# Mutating a nanobody against a KTSC domain-containing protein

The target, a KTSC domain-containing protein from Enterobacterales: MQRQQVSSSRIDSIGYDPQTHTLEIAFHNKDIYQYVGVPESIYKKFISDSVVSKGRFFDGVIKDKFLCRKNK

The starting nanobody binder, numbered sequentially along its chain: EVQLVESGGGLVQPGGSLRLSCAASGFTMSSYDASWVRQAPGKGLEWIGRIDEYGFATYNPSLKSLVTISRDNSKNTLYLQMNSLRAEDTATYYCATMAKGSDDRPKHYWGQGTTVTVSS

Predicted complex (target, then binder):
């Protein structure tokens, strides 16, 4: 899955596959997590300029709302 | 301890059907949302669907016509019925849930997976 770099103290990059409904987040500590069942509209909002803090959006909208598994 | 164990995988011919099972122990499965997820070789995770505590299932639109999720609360077991199987359905199939752990925080529990191979 291709990811785009973002400006965040915790998050390095964010990617999404609309066919699988899978959001992938790489953190600066090199952990990579996959979140399943994520609607594309949530991804599009997450990467938009209207979301100033990617970390706060993650904590409020993604974390503990979508089932995830650590990759590797 | 919380455990999820998938079974029912194996070799199936294209066009065939298969029912997978996910037996839960250490918690009551019907108290939480439960999900099926698959991973094809060399690919990322693909969400299949989930069933809520009331028995309502929601599916990935690309798979909705091929799969049915159900639960037997008396056996604490989740099922995935798959029909009209194709080679691209070859994957490891996981059941998973987000339930409270010992520290009273949501935790993500995954089974070890069961492998389905669709080949003529």
């Amino acid at each position: 899955m291709q990811r785009q770099q973002v400006s965040s103290s915790r998050i390095d990059s964010i990617g999404y596959d609309p066919q699988t409904h899978t959001l992938e987040i790489a953190f600066h500590n090199k952990d990579i997590y996959q979140y399943v069942g994520v609607p594309e509209s949530i991804y599009k909002k997450f990467i938009s300029d209207s979301v100033v803090s990617k970390g706060r959006f993650f904590d409020g909208v993604i974390k503990d709302k979508f089932l995830c598994r650590k990759n590797k | 301890e919380v455990q999820l164990v998938e079974s029912g995988g194996g070799l199936v011919q294209p066009g065939g059907s298969l029912r997978l099972s996910c037996a839960a122990s250490g918690f009551t499965m019907s108290s939480y949302d439960a999900s099926w997820v698959r991973q094809a070789p060399g690919k990322g995770l693909e969400w299949i669907g989930r069933i809520d505590e009331y028995g309502f299932a929601t599916y990935n639109p690309s798979l909705k016509s091929l799969v049915t999720i159900s639960r037997d609360n008396s056996k604490n077991t989740l099922y995935l019925q798959m029909n009209s199987l194709r080679a691209e359905d070859t994957a490891t199939y996981y059941c998973a849930t987000m339930a409270k752990g010992s520290d009273d925080r949501p935790k993500h529990y995954w089974g070890q997976g069961t492998t389905v191979t669709v080949s003529s």

All structures and binding outcomes here come from computation, not measurement.

## Variant 1: S35M and H108L

True or false: compared with the starting binder, S35M and H108L change binding very little.

Prediction: False; binding deteriorates sharply. Originally, S35 in CDR1 grazes target L67, while H108 in CDR3 rests against target L67 and C68 and hydrogen-bonds to the C68 backbone. Leucine's side chain cannot form such a bond, and the variant has no reliable docking position. Either mutation could be responsible. The starting binder remains the template, the best design so far.

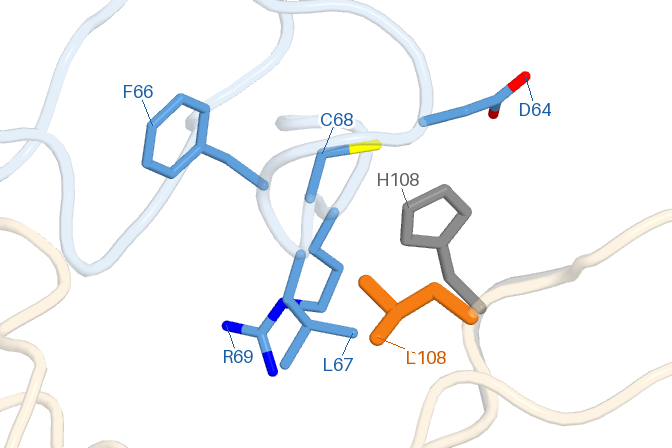
H108L, overlaid on the earlier pose near target D64, F66, L67, C68 and R69, with the old side chain gray, the new one orange and target residues blue. Only one of the repeated predictions is pictured each time, with dashes for its possible hydrogen bonds; only those that persist from model to model count as bonds in the text.

## Variant 2: M98Y and H108V

What do M98Y and H108V do to binding?

Prediction: They weaken it greatly, so the template stays. In CDR3, flexible M98 lies against target D64 and K65. A rigid tyrosine may fit poorly there, and valine lacks H108's polar ring, but the modelled complex is too uncertain to show new contacts.

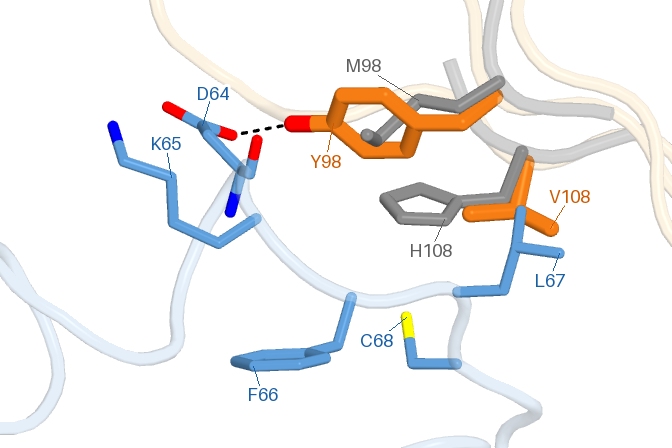
M98Y and H108V beside target D64 through C68.

## Variant 3: S31R and P106L

Do S31R and P106L make the binder–target association less stable?

Prediction: No, it becomes more stable, and this variant becomes the template. CDR1 position 31 has no consistent contact as serine or arginine. In CDR3, L106 meets target D64, as proline did. Leucine may let the loop settle better by freeing its backbone, although its contribution is not isolated.

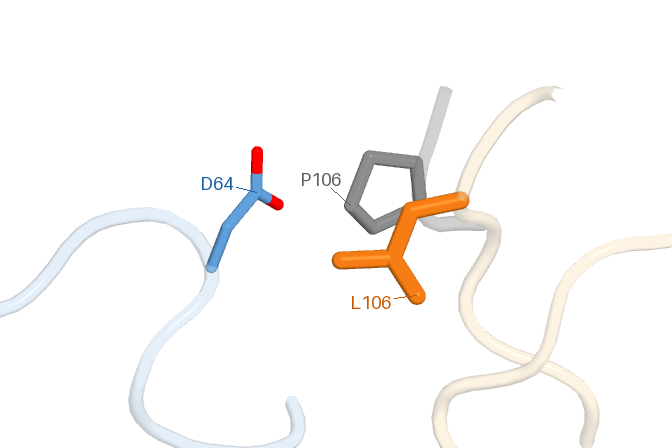
P106L beside target D64.

## Variant 4: M98I and H108Y

Do M98I and H108Y strengthen binding?

Prediction: No, binding stays about the same, and neither is kept. In the current template, M98 spans target D64 through L67, and H108 also hydrogen-bonds to D64. I98 loses the D64 contact, while Y108 stays against L67 and C68 and hydrogen-bonds only to the D64 backbone. Binder Q39 loses its hydrogen bond to target R69, and binder L45 and L106 stop packing against Q34 and D64, respectively. Another polar ring nevertheless appears acceptable at 108.

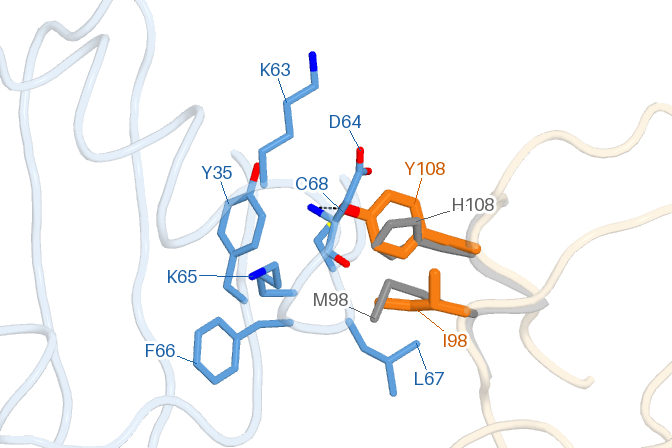
H108Y and M98I with target Y35 and K63 through C68.

## Variant 5: S35G and L106M

True or false: compared with the template, S35G and L106M change binding very little.

Prediction: False; binding deteriorates severely, and both are dropped. The template's S35 brushes target L67 and its L106 leans on D64, but the variant cannot be placed with confidence. Glycine may loosen the nanobody's strand, or methionine may be too mobile to replace leucine.

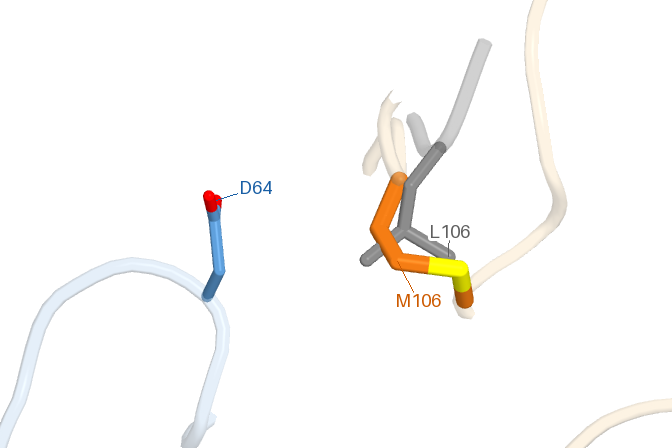
L106M beside target D64.

## Variant 6: S35K and L106R

What do S35K and L106R do to binding?

Prediction: They weaken it greatly, leaving the template unchanged. Arginine at 106 could in principle pair with acidic target D64, yet no dependable complex emerges. Lysine may also be too long and charged for serine's place beside hydrophobic target L67.

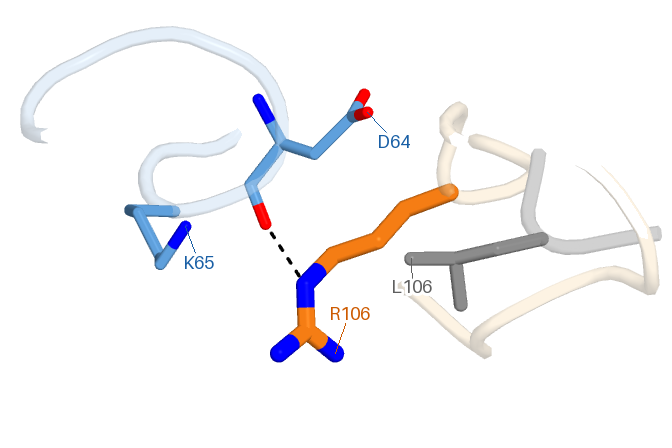
L106R near target D64 and K65.

## Variant 7: A96V and H108D

Do A96V and H108D make the association less stable?

Prediction: Yes, much less stable, so neither is kept. The template's A96, in CDR3, sits against target L67, where valine may crowd it. Aspartate at 108 removes the ring and could repel target D64, histidine's hydrogen-bond partner. Both explanations are tentative because the variant's placement is uncertain.

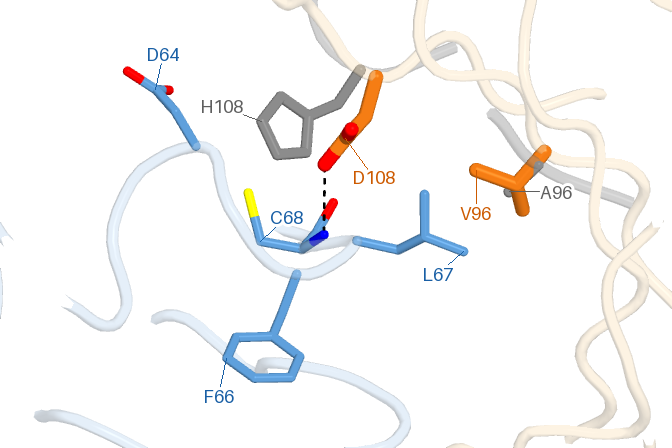
H108D and A96V near target D64, F66, L67 and C68.

## Variant 8: A96I and H108S

Do A96I and H108S strengthen binding?

Prediction: No, binding gets far weaker, and the template stands. Both original residues touch target L67. Isoleucine may overfill alanine's space, while serine is probably too short to bridge target D64 and C68 as histidine does. No trustworthy bound arrangement is found.

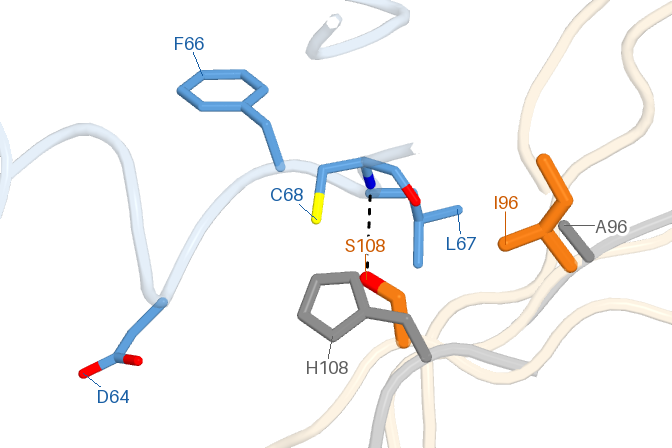
H108S and A96I near target D64, F66, L67 and C68.

## Variant 9: T97E and L106P

True or false: compared with the template, T97E and L106P change binding very little.

Prediction: False; binding deteriorates, and both are discarded. CDR3 position 97 only skims target L67, before and after. The restored P106 scarcely reaches target D64, and binder M98 loses target F66. This fits a preference for leucine over proline, though the added negative charge may contribute.

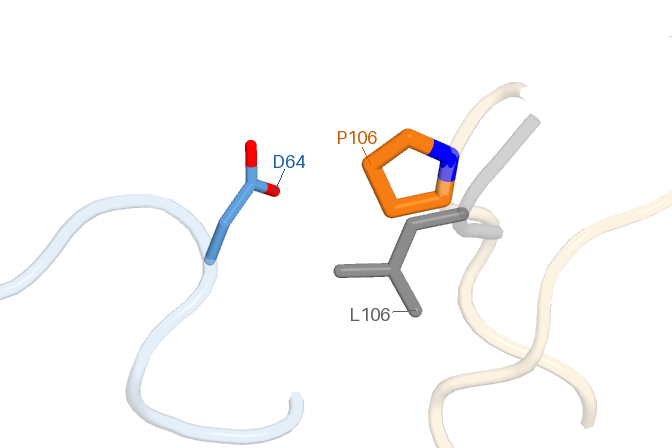
L106P beside target D64.

## Variant 10: D52N and A57T

What do D52N and A57T do to binding?

Prediction: Nothing notable; binding holds steady, and the template is retained. Neither CDR2 position contacts the target consistently in either form, which probably explains why removing a charge and adding a hydroxyl matter little.

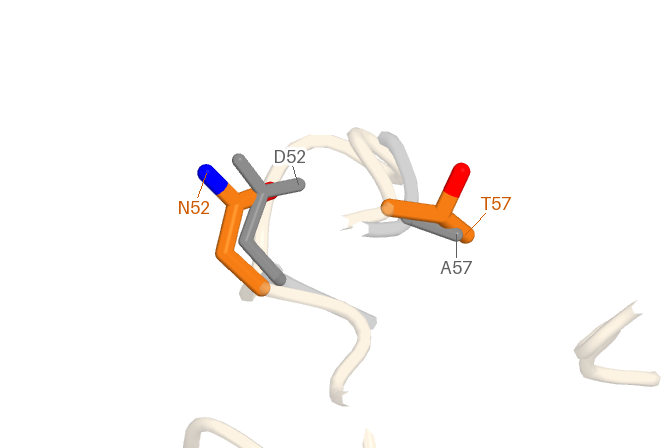
D52N and A57T, with no target residue close enough to draw.

## Variant 11: F56S and L106I

Do F56S and L106I make the association less stable?

Prediction: No, it becomes more stable, and both enter the template. F56S removes an aromatic ring from CDR2, with no lasting contact before or after. I106 keeps leucine's contact with target D64. Branching nearer the backbone might steady CDR3, but the contacts do not explain the gain.

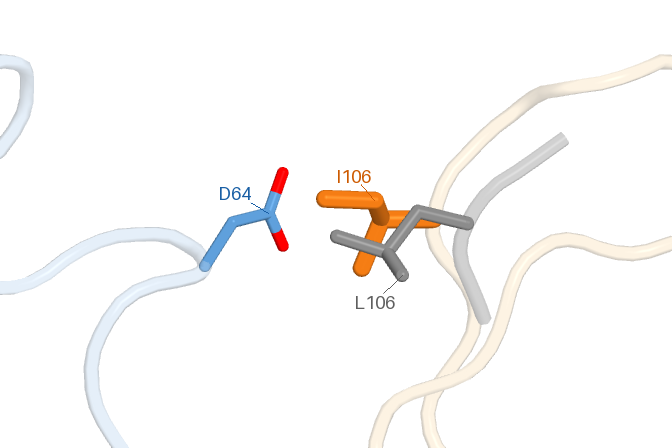
L106I beside target D64.

## Variant 12: D33T and T58E

Do D33T and T58E strengthen binding?

Prediction: Yes, they strengthen it, and both are carried forward. Neither position 33 in CDR1 nor 58 in CDR2 engages the target steadily, before or after. However, R50 in CDR2 gains a hydrogen bond to the backbone of target G37. Relocating a negative charge may reorient that arginine, an indirect effect attributable only to the pair.

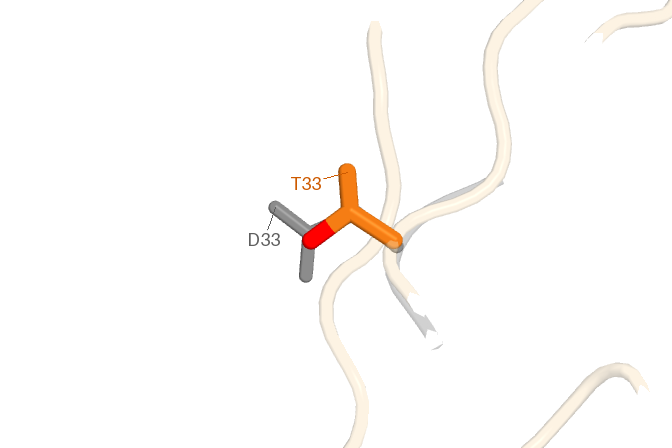
D33T, with no target residue near enough to show.

## Variant 13: T97E and I106H

True or false: compared with the template, T97E and I106H change binding very little.

Prediction: False; binding deteriorates sharply, so the template stays. E97 still grazes target L67, and H106 still meets D64. Their neighbours suffer, however: binder M98 loses target F66, and binder H108 loses its hydrogen bond to D64. The F66 loss also accompanies T97E in variant 9, suggesting that glutamate disturbs CDR3.

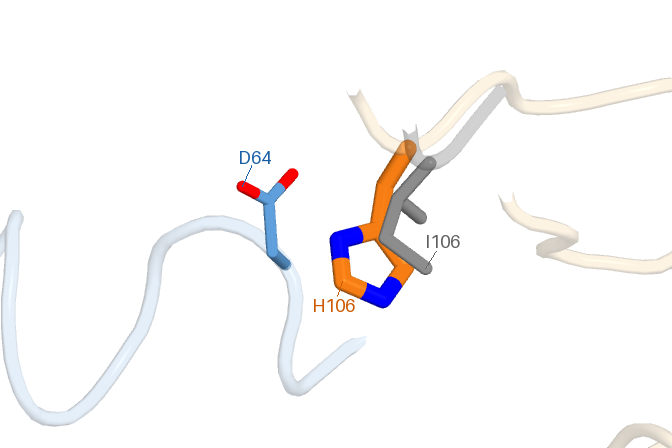
I106H beside target D64.

## Variant 14: R50K and T97D

What do R50K and T97D do to binding?

Prediction: They weaken it greatly, and neither is kept. Lysine preserves R50's charge but loses the hydrogen bond to target G37, which may require arginine's longer reach and forked tip. D97, like threonine, only brushes target L67, although another acidic residue here could share the blame.

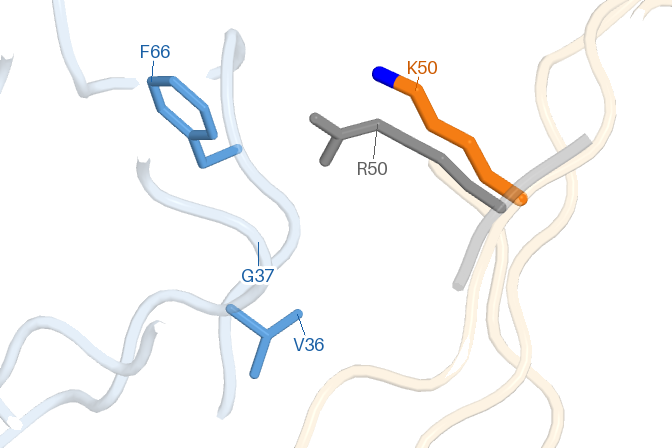
R50K near target V36, G37 and F66.

## Variant 15: R31K and S102P

Do R31K and S102P make the association less stable?

Prediction: No, stability is about the same, and the template is unchanged. Position 31 in CDR1 stays positive, while 102 in CDR3 becomes more rigid. Neither has a persistent target contact in either design, which may explain the tolerance.

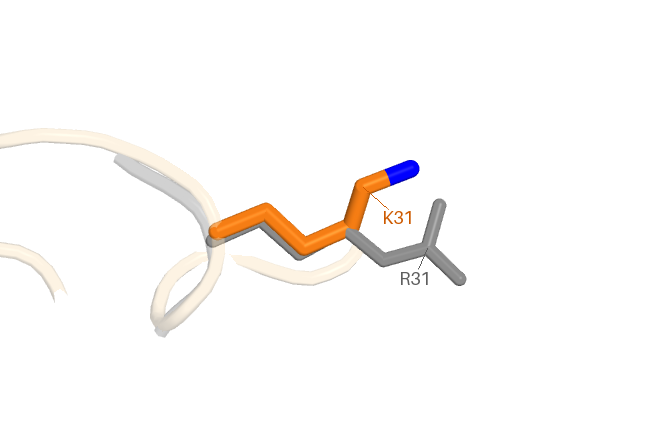
R31K, with no target residue within drawing range.

## Variant 16: R50N and M98Y

Do R50N and M98Y strengthen binding?

Prediction: No, binding gets much weaker, and both are dropped. The shorter N50 loses the bond to target G37. Y98 touches only target L67, whereas methionine covers D64 through L67. Target D64 also loses its packing with binder I106 and its hydrogen bond with H108, suggesting that the bulky ring displaces CDR3.

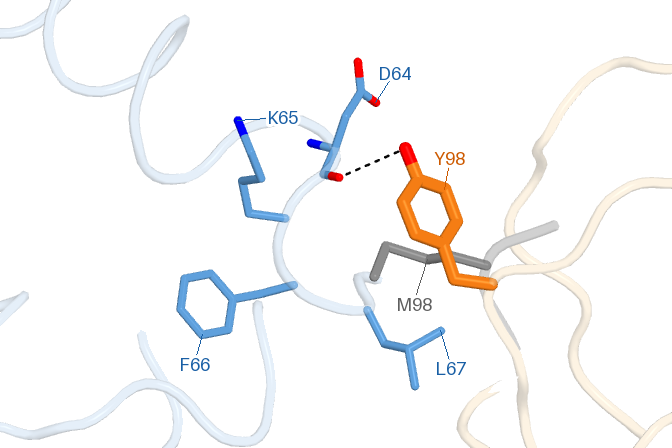
M98Y beside target D64, K65, F66 and L67.

## Variant 17: T28L and S56N

True or false: compared with the template, T28L and S56N change binding very little.

Prediction: True, so the template stands. Leucine adds hydrophobic bulk to CDR1, and asparagine keeps the CDR2 site polar. Old and new residues alike lack steady target contacts, so their chemistry probably has little influence on the interface.

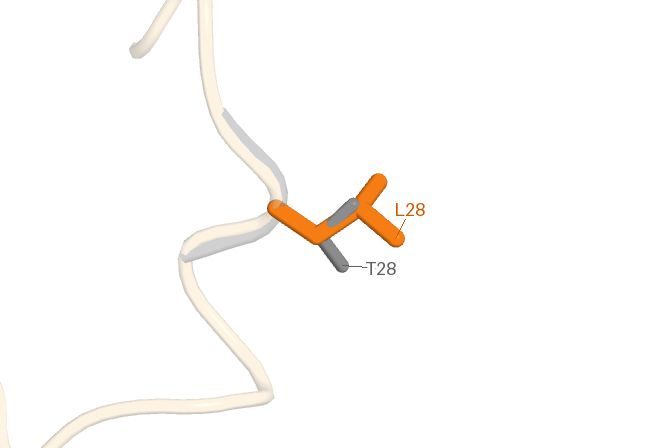
T28L, with no target residue close enough to appear.

## Variant 18: R50Y and I106R

What do R50Y and I106R do to binding?

Prediction: They weaken it severely, and neither is kept. Y50 fails to replace arginine's bond to target G37. R106 loses isoleucine's contact with target D64, and binder H108 no longer hydrogen-bonds there. Placing a positive residue near an acidic one does not guarantee a salt bridge.

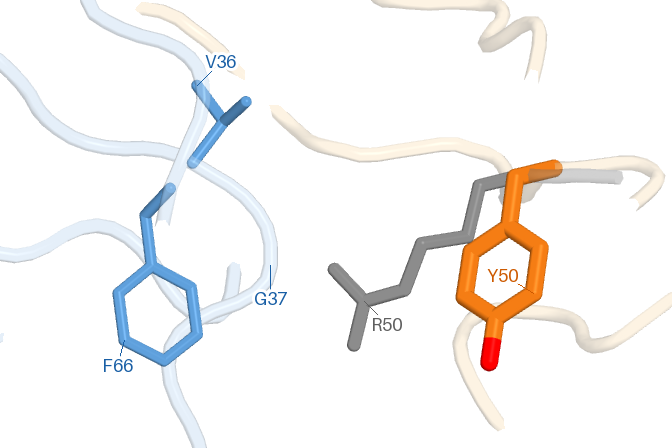
R50Y near target V36, G37 and F66.

## The final design: S31R, D33T, F56S, T58E and P106I

The best design is variant 12, which builds on variants 3 and 11 and is predicted to bind far better than the start, with a confidently modelled interface.

Its sequence: EVQLVESGGGLVQPGGSLRLSCAASGFTMSRYTASWVRQAPGKGLEWIGRIDEYGSAEYNPSLKSLVTISRDNSKNTLYLQMNSLRAEDTATYYCATMAKGSDDRIKHYWGQGTTVTVSS

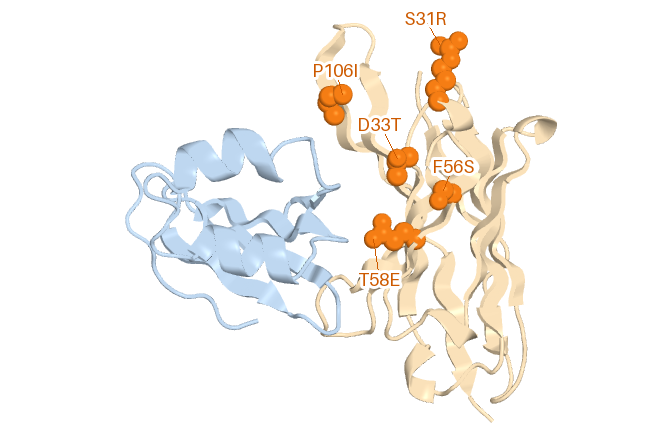
The final complex, with the target pale blue, the binder pale orange and side chains that differ from the start as orange spheres.

## What this target wants from a binder

The predictions favor a CDR3 fitted closely to target D64 through C68: small alanine at 96, a nonaromatic hydrophobic residue at 98, a branched hydrophobic residue at 106, and a hydrogen-bonding ring, histidine or tyrosine, at 108. In CDR2, they favor R50 reaching the target G37 backbone, apparently helped by the binder's T33 and E58 pair.

The binder's framework supplies the rest of the modelled interface. Its V37, L45 and W47 cover target V36; its E46, W47, N60 and P61 meet target Q19 through H21; and its Q39, Y94 and W110 engage target R69, with W110 also holding L67 and C68. Alternatives at these positions are untested.

The predictions argue against replacing binder S35 or R50, enlarging A96, or introducing acidic residues at 97, tyrosine at 98, arginine or histidine at 106, or ringless residues at 108. Because every variant pairs two mutations, each single-position preference remains an inference.